# A minibinder against a pentatricopeptide repeat protein from Prosopis cineraria

Target, pentatricopeptide repeat-containing protein At1g63150-like isoform X1 (possibly a single domain of it): MGCQPGTITLTTLMKGLCINNDIGKALDFYGDLTAKEFQLDVISYGTLVNGLCKTGKTRCAVKLPQNMARGRLKPNLVMYSTIIDGFCKEGLITEASDLFHEMIGHGISPNVVTYNSLINGLCCMYKWLEAAKLFNQMRLKGINPNVCTFNILVDAFCKEGSVTKVEAVVGMMMKYDIKPDVVTYNTLIDEYCWINNVDKSRVV

Starting binder, 83 residues: PSLEDEVERLLERYSRYPFVRDTLREYRAARREDRGSSARRRRNRAAYYILLVFIRFRARYRGGRRPSPDLREMARELLALAA

Modelled complex:
Amino acid sequence: MGCQPGTITLTTLMKGLCINNDIGKALDFYGDLTAKEFQLDVISYGTLVNGLCKTGKTRCAVKLPQNMARGRLKPNLVMYSTIIDGFCKEGLITEASDLFHEMIGHGISPNVVTYNSLINGLCCMYKWLEAAKLFNQMRLKGINPNVCTFNILVDAFCKEGSVTKVEAVVGMMMKYDIKPDVVTYNTLIDEYCWINNVDKSRVV
Amino acid sequence: PSLEDEVERLLERYSRYPFVRDTLREYRAARREDRGSSARRRRNRAAYYILLVFIRFRARYRGGRRPSPDLREMARELLALAA
């Protein structure tokens, strides 16, 4: 923290407001600080972004990376990914996609977590072809899928009802030498209580 | 006894069911292809075939068909092996 003592106190108060139900007050305080030309640090921006996304106010967070850049702070991968995930969880897939392209245009490369968020958002909106296209794009860019990527696809194709596609996804999972985890198995068995008599705490 | 052997033995026990018998045939072929591969790769292949049984089981017993008690026991045994 390279801030003056007064600035540190104000930043600490903003963080306290973000932790609880006071996200609206945190936004007002942010506005007051920027109007007085106080320089916020990366941690404060990250705290505000996280608080807004967790309370379903991701649209309020979307301009914060641009405001950071105007203050000569570099927005990072984690910040963009948090906002993209927030949009996906709120069903705002167009906004998530737009921000994904914006981060690339600013020279910030998406990682597997970013891709997983957007792929999952597309699957929740029944946009299977777009999700498959994005999956292929991440592979072509050398970003390896992980167990979370495959769990998203297994769940999506189970909901679609395509046994052939689920088998194909699991086959590709093995091609990447990725061991199934407890989420993989729970996705396949969750709908049948008679199988679910097995203690799920043992499947780790 | 290796996970690979335990999975094969369990599939053999329930092979009177066509979908289990098909999975067993595929698994035996895959094990022959994996000779000389790492122990990790062989264990992951065994886990893959456990998943295939669950996928095929789920597909067969959707829509209100109820599996027999011995198929339910097979599912429990396979899940325990996956742990």

The site was a largely helical surface of the target, and every residue numbered above 83 here belongs to the target. It combined nonpolar side chains, including V166, V170, M174, P180 and L188, with the aromatics Y185, Y192 and W194 and the acids E167, D177 and E191.

The starting binder laid helix 3 across this surface. Its Y48, L51, F54 and I55 covered the nonpolar middle, while R40, R56 and R58 formed salt bridges with the target's D177, E167 and E191, respectively. Helix 4 and the loop before it added contacts along one side.

All structures and all gains or losses in binding were computed, and none was checked by experiment. Each design was built from the best one so far, the incumbent, and compared with it.

## Helix 3 and the target's acidic residues

Design 1 combined L52E, R58Q and A82I, and predicted binding was much weaker. The binder's L52 had rested against the target's E167, so glutamate there brought two negative charges together. R58 had paired with E191, hydrogen-bonded to the L188 backbone and touched C158 and Y192, whereas the shorter, neutral glutamine kept only Y192. In helix 4, I82 met Y185 as alanine had. Repulsion and the lost salt bridge were both plausible causes, and the starting binder remained the incumbent.

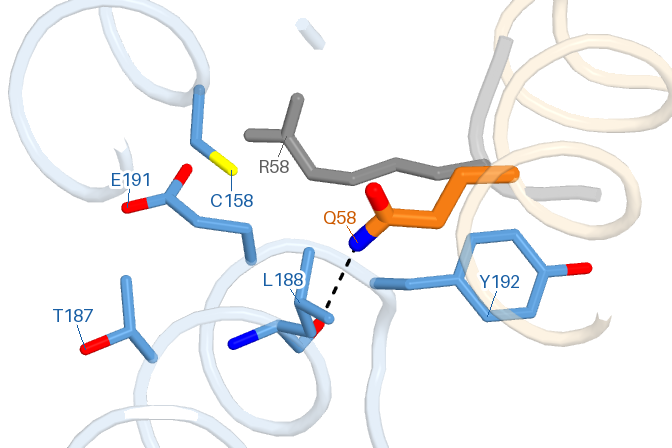
R58Q near the target's C158, L188, E191 and Y192, with the old side chain in gray, the new one in orange and target residues in blue. The close-ups each come from a single predicted structure, whose polar contacts are dashed; only those that persist from model to model count as bonds in the text.

Design 2, with R40F, I55P and F57Y, came out far behind in the prediction. F40 only grazed the target's D177, and although the binder's R41 took over the salt bridge, N44 lost its hydrogen bond to that aspartate. P55 kept V166 and E167 but exchanged V170 and L188 for Y192. Y57 also moved to Y192, leaving W194 and I195, and R58 lost C158. Proline lacks the backbone NH that a helix needs, so distortion of helix 3 may have contributed. The set was dropped.

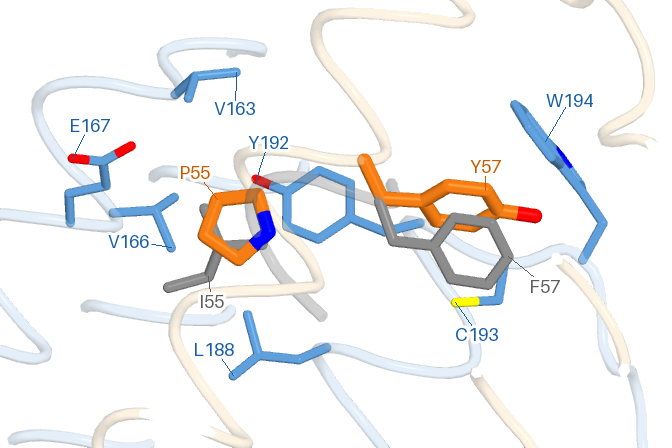
I55P and F57Y beside the target's V166, E167, L188, Y192 and W194.

Design 3 carried A47G, I50F and R56A, which were predicted to diminish binding sharply. The binder could not be placed reliably, leaving only the old contacts to reason from. Glycine removed the methyl group that had met the target's P180 and may have loosened the helix. Phenylalanine added bulk where I50 had met Y185, and alanine could not replace the R56 salt bridge with E167. None of the three was kept.

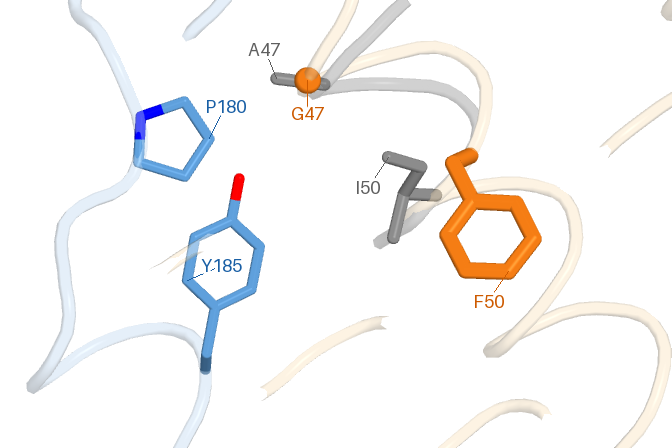
A47G and I50F with the target's P180 and Y185.

Design 4 tested A59R alone, and the modelled interaction got weaker. Arginine still lay against the target's V163, as alanine had, but the neighboring binder residue R58 lost its salt bridge with E191. A long, positive side chain may have disturbed that pairing by crowding or repelling R58. Alanine was retained.

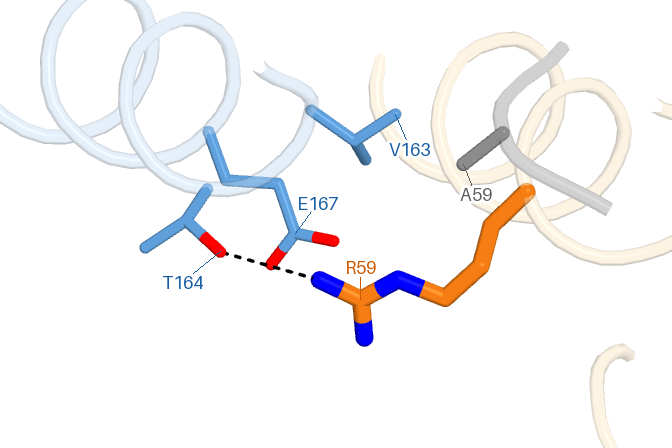
A59R next to the target's V163, T164 and E167.

Design 5 introduced A47Q, I55V and R66P, with little change in predicted binding. Q47 kept the contact with the target's P180 and added hydrogen bonding to Y185. V55, one carbon shorter than isoleucine, held V166, E167 and L188 but no longer reached V170. Loop position 66 had no consistent target contact with either residue. A small gain and a small loss may have cancelled, and the incumbent stayed.

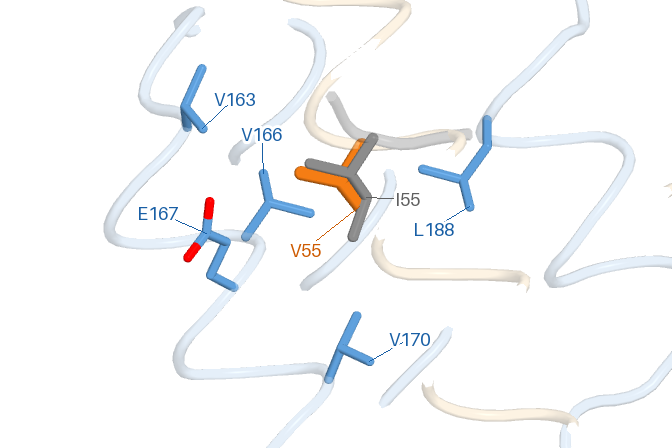
I55V among the target's V166, E167, V170 and L188.

## The W194 flank and the central nonpolar patch

Design 6 made the single substitution R76F in helix 4, and the predicted effect was roughly neutral. R76 had only brushed the target's W194. The phenylalanine lay against V198 and R202, and the binder's E73 gained a salt bridge with R202. These added contacts did not account for the flat result, and the substitution was not adopted.

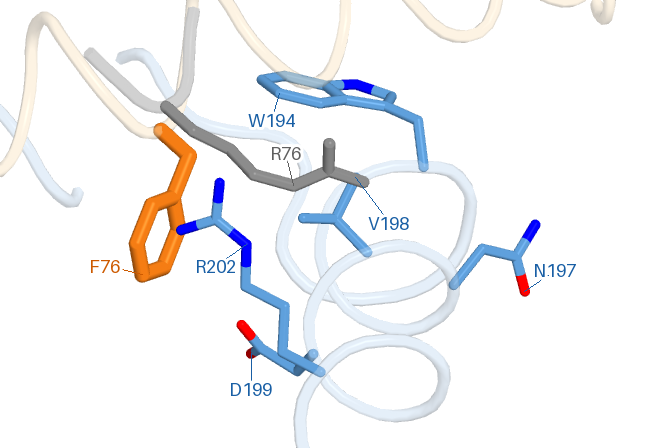
R76F near the target's W194, V198 and R202.

For design 7, which combined R41Y, I55E and F57L, the predicted effect was strongly negative. No dependable bound arrangement emerged. R41 had been marginal at the target's D177, and F57 had covered W194 and I195. I55, however, had sat among V166, V170 and L188, next to E167. Glutamate there would have put a charge into nonpolar surroundings beside another acid, making it the likeliest culprit, though it was not tested alone. The incumbent was unchanged.

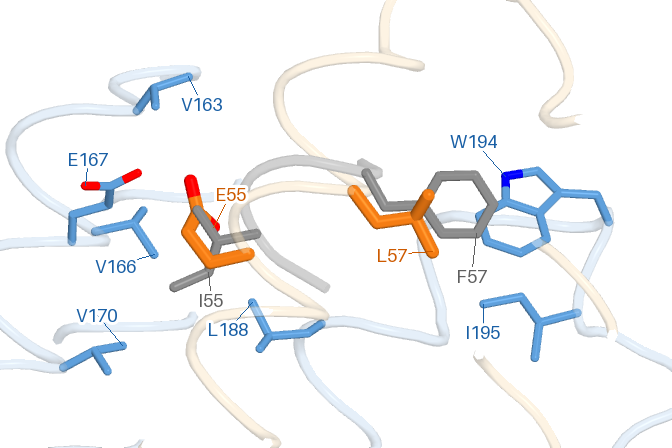
I55E and F57L with the target's V166, E167, V170, L188, W194 and I195.

With L51W, R56P and Y61G, design 8 fell far behind in the prediction. Its position on the target was also uncertain. The binder's L51 had nestled among V170, P180, T184, Y185 and L188, where tryptophan may have been too large. R56P removed the partner of E167 and put proline inside helix 3, while Y61G gave up a faint contact with Y192 for a flexible backbone. All three were discarded.

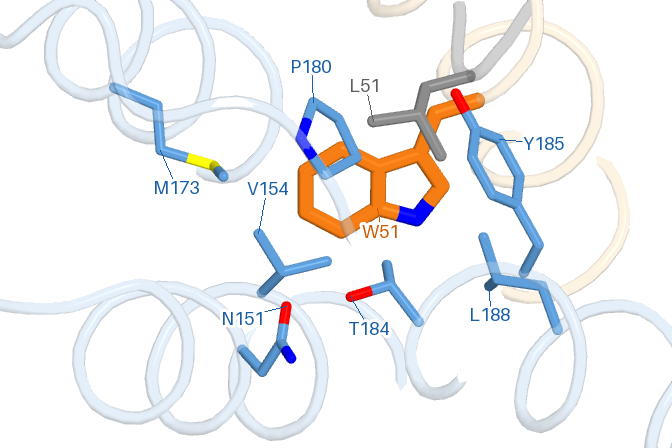
L51W facing the target's M173, P180, T184, Y185 and L188.

Design 9 brought together F57L, Y61F and A83K and finished about level in the prediction. L57 gave up the aromatic ring's packing on the target's W194 and I195 and only skimmed Y192 and W194. F61 lost the faint Y192 contact, and terminal position 83 stayed free of lasting contacts. This flank therefore seemed to contribute little, which also made F57L a less likely cause of the loss in design 7. Nothing was carried forward.

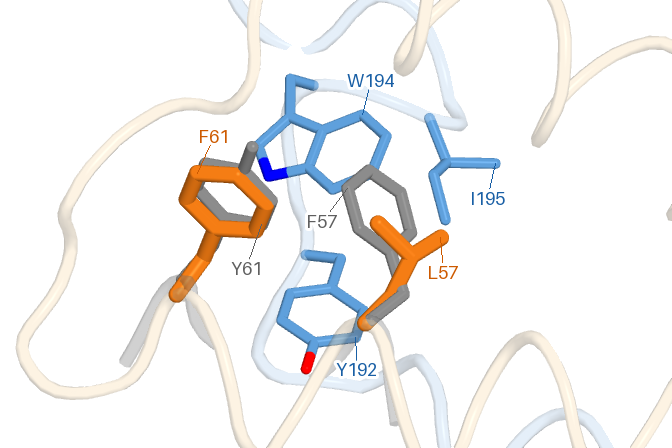
F57L and Y61F beside the target's Y192, W194 and I195.

Design 10 tried A83P, and predicted binding stayed about the same. Alanine had made no stable contact, and proline came only just within reach of the target's K179 and Y185. At the end of the chain, proline presumably had little helix to disrupt. The starting binder was still the incumbent.

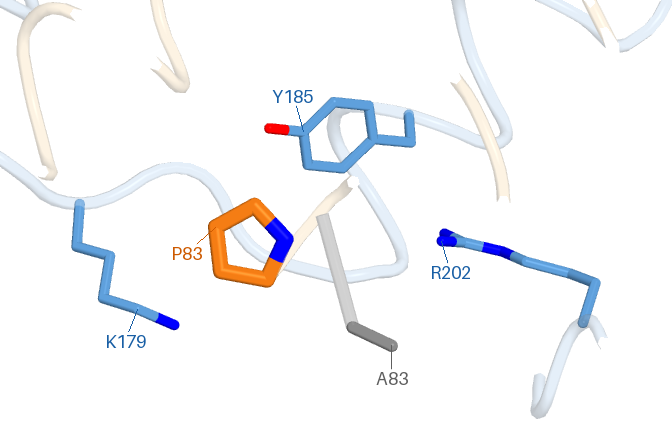
A83P near the target's K179, Y185 and R202.

## The surface around M174, D177 and P180

In design 11, R41K, Y48F and L51I made the modelled interaction much weaker. K41 lost the slight contact with the target's D177. F48, lacking the tyrosine hydroxyl, kept V170 and M174 and traded G171 for M173 and P180. I51 lost T184 but kept its other neighbors, and the binder's R76 picked up N197. These modest shifts did not explain so large a drop. Isoleucine branches closer to the backbone than leucine and may have fitted less well, but its effect was not isolated. The substitutions were set aside.

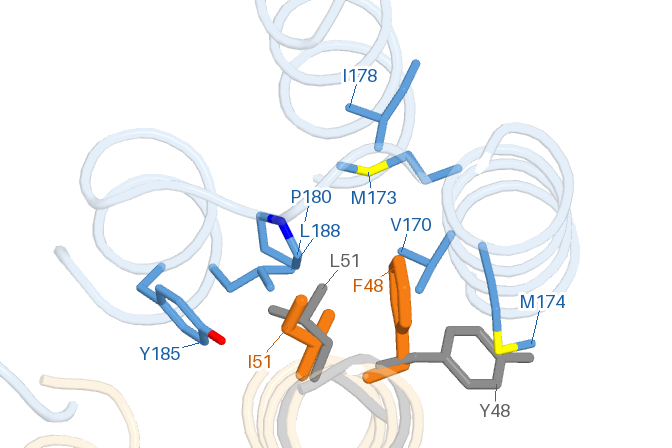
L51I and Y48F against the target's V170, M173, M174, P180, Y185 and L188.

Design 12 contained Y48R, I55P and P67E, and was predicted to diminish binding greatly. It yielded no trustworthy bound structure. Arginine brought a charge to the position that had covered the target's V170, G171 and M174, and glutamate replaced the loop proline that had touched W194. As in design 2, proline at 55 probably strained helix 3 where it met V166 and L188. The incumbent again stood.

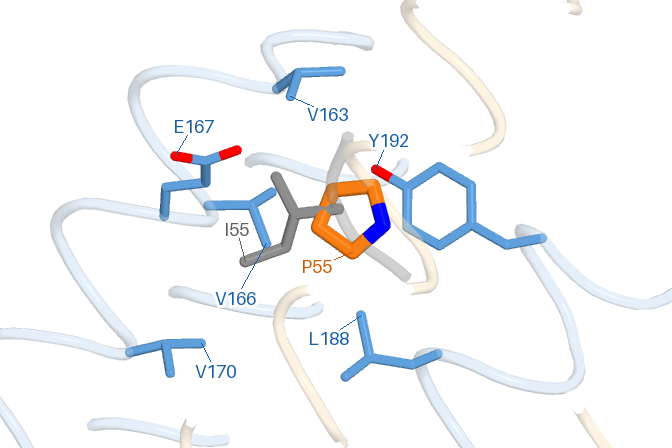
I55P with the target's V166, E167, V170 and L188.

Design 13 used N44D, R56I and R76H, and predicted binding was far weaker. The binding geometry was left unresolved. The binder's N44 had hydrogen-bonded to D177 and leaned on K179, and aspartate would have replaced a hydrogen-bond donor with a charge that repels D177. Isoleucine at 56 could not pair with E167. R76H altered a marginal W194 contact at a position that had tolerated phenylalanine, so the other two substitutions seemed more suspect. None was retained.

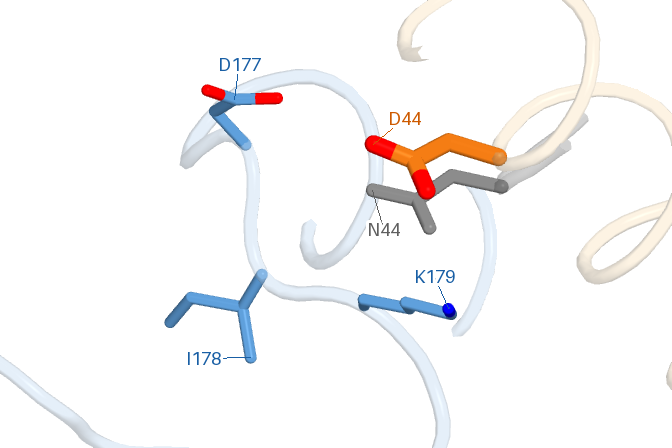
N44D beside the target's D177, I178 and K179.

Design 14 changed one residue, A47F, and came out ahead in the prediction. Alanine had touched only the target's P180, whereas phenylalanine lay against both P180 and K179. The binder's R40 gained packing on D177, while N44 lost its contact with K179, R45 with M174 and L51 with T184. A broad ring suits proline and the hydrocarbon stem of lysine, and it probably covered this loop better than a methyl group or the polar glutamine of design 5. This design became the incumbent.

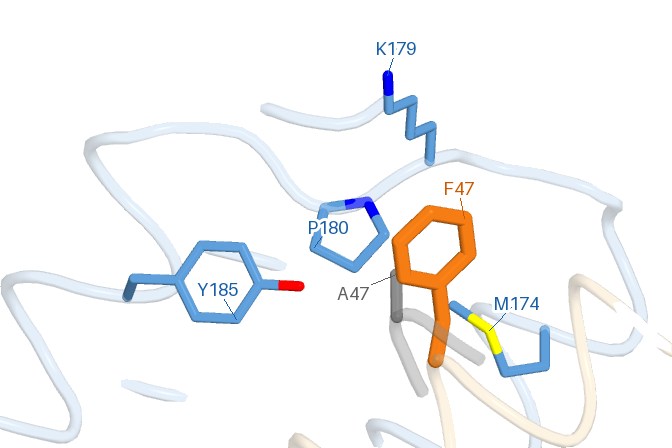
A47F with the target's M174, K179, P180 and Y185.

Design 15 added E12R, Y48N and F54L to that incumbent, and the predicted effect was positive. N48 kept the target's V170 and M174, exchanged G171 for P180 and hydrogen-bonded to the backbone of I178. L54 kept Y185 but released L188 and I189. Position 12, in helix 1, had no regular target contact before or after.

Elsewhere on the binder, R41 came to rest on D177, and N44 regained K179 and bonded to the D177 backbone. R40 lost its packing on D177, and I55 lost E167 and V170. The smaller side chains may have let helix 3 settle toward the target's loop and bond to its backbone, though no single substitution could be credited. All three were kept.

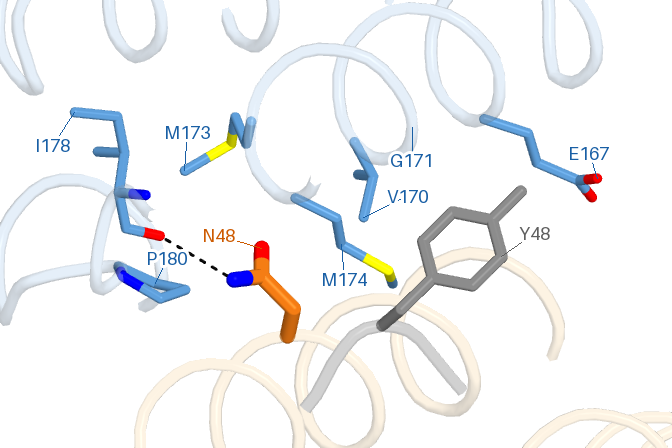
Y48N among the target's V170, M173, M174, I178 and P180.

## The resulting interface

Design 15 was the best overall. It differed from the start by E12R, A47F, Y48N and F54L, its predicted binding was much stronger, and its interface was modelled with confidence.

Final binder: PSLEDEVERLLRRYSRYPFVRDTLREYRAARREDRGSSARRRRNRAFNYILLVLIRFRARYRGGRRPSPDLREMARELLALAA

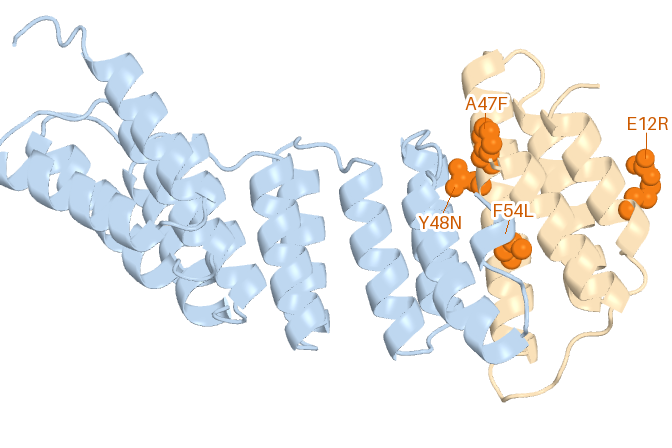
The whole final complex, with the target in pale blue, the binder in pale orange and side chains that differ from the start as orange spheres.

The predictions favored an unbroken helix 3 with a nonpolar center. Binder L51 lay among the target's V170, M173, P180, T184, Y185 and L188, and I55 met V166 and L188. I50 and L54, with L79 and A82 from helix 4, surrounded Y185. Leucine remained the best-supported choice at 51, while valine appeared tolerable at 55.

At the target's loop, the predictions favored an aromatic ring at binder position 47 over K179 and P180, the only gain traced to a single substitution. Neutral amides at 44 and 48 supplied hydrogen bonds to D177 and the I178 backbone. Around the edges, R40, R56 and R58 matched the target's D177, E167 and E191, and a small residue at 59 appeared to leave the R58 pairing undisturbed.

The predictions disfavored designs that removed those arginines, placed acids at binder positions 44, 52 or 55, put proline or glycine into helix 3, or reshaped L51, although this evidence came from combined substitutions. Changes at the W194 flank and the binder's C-terminus offered little predicted benefit.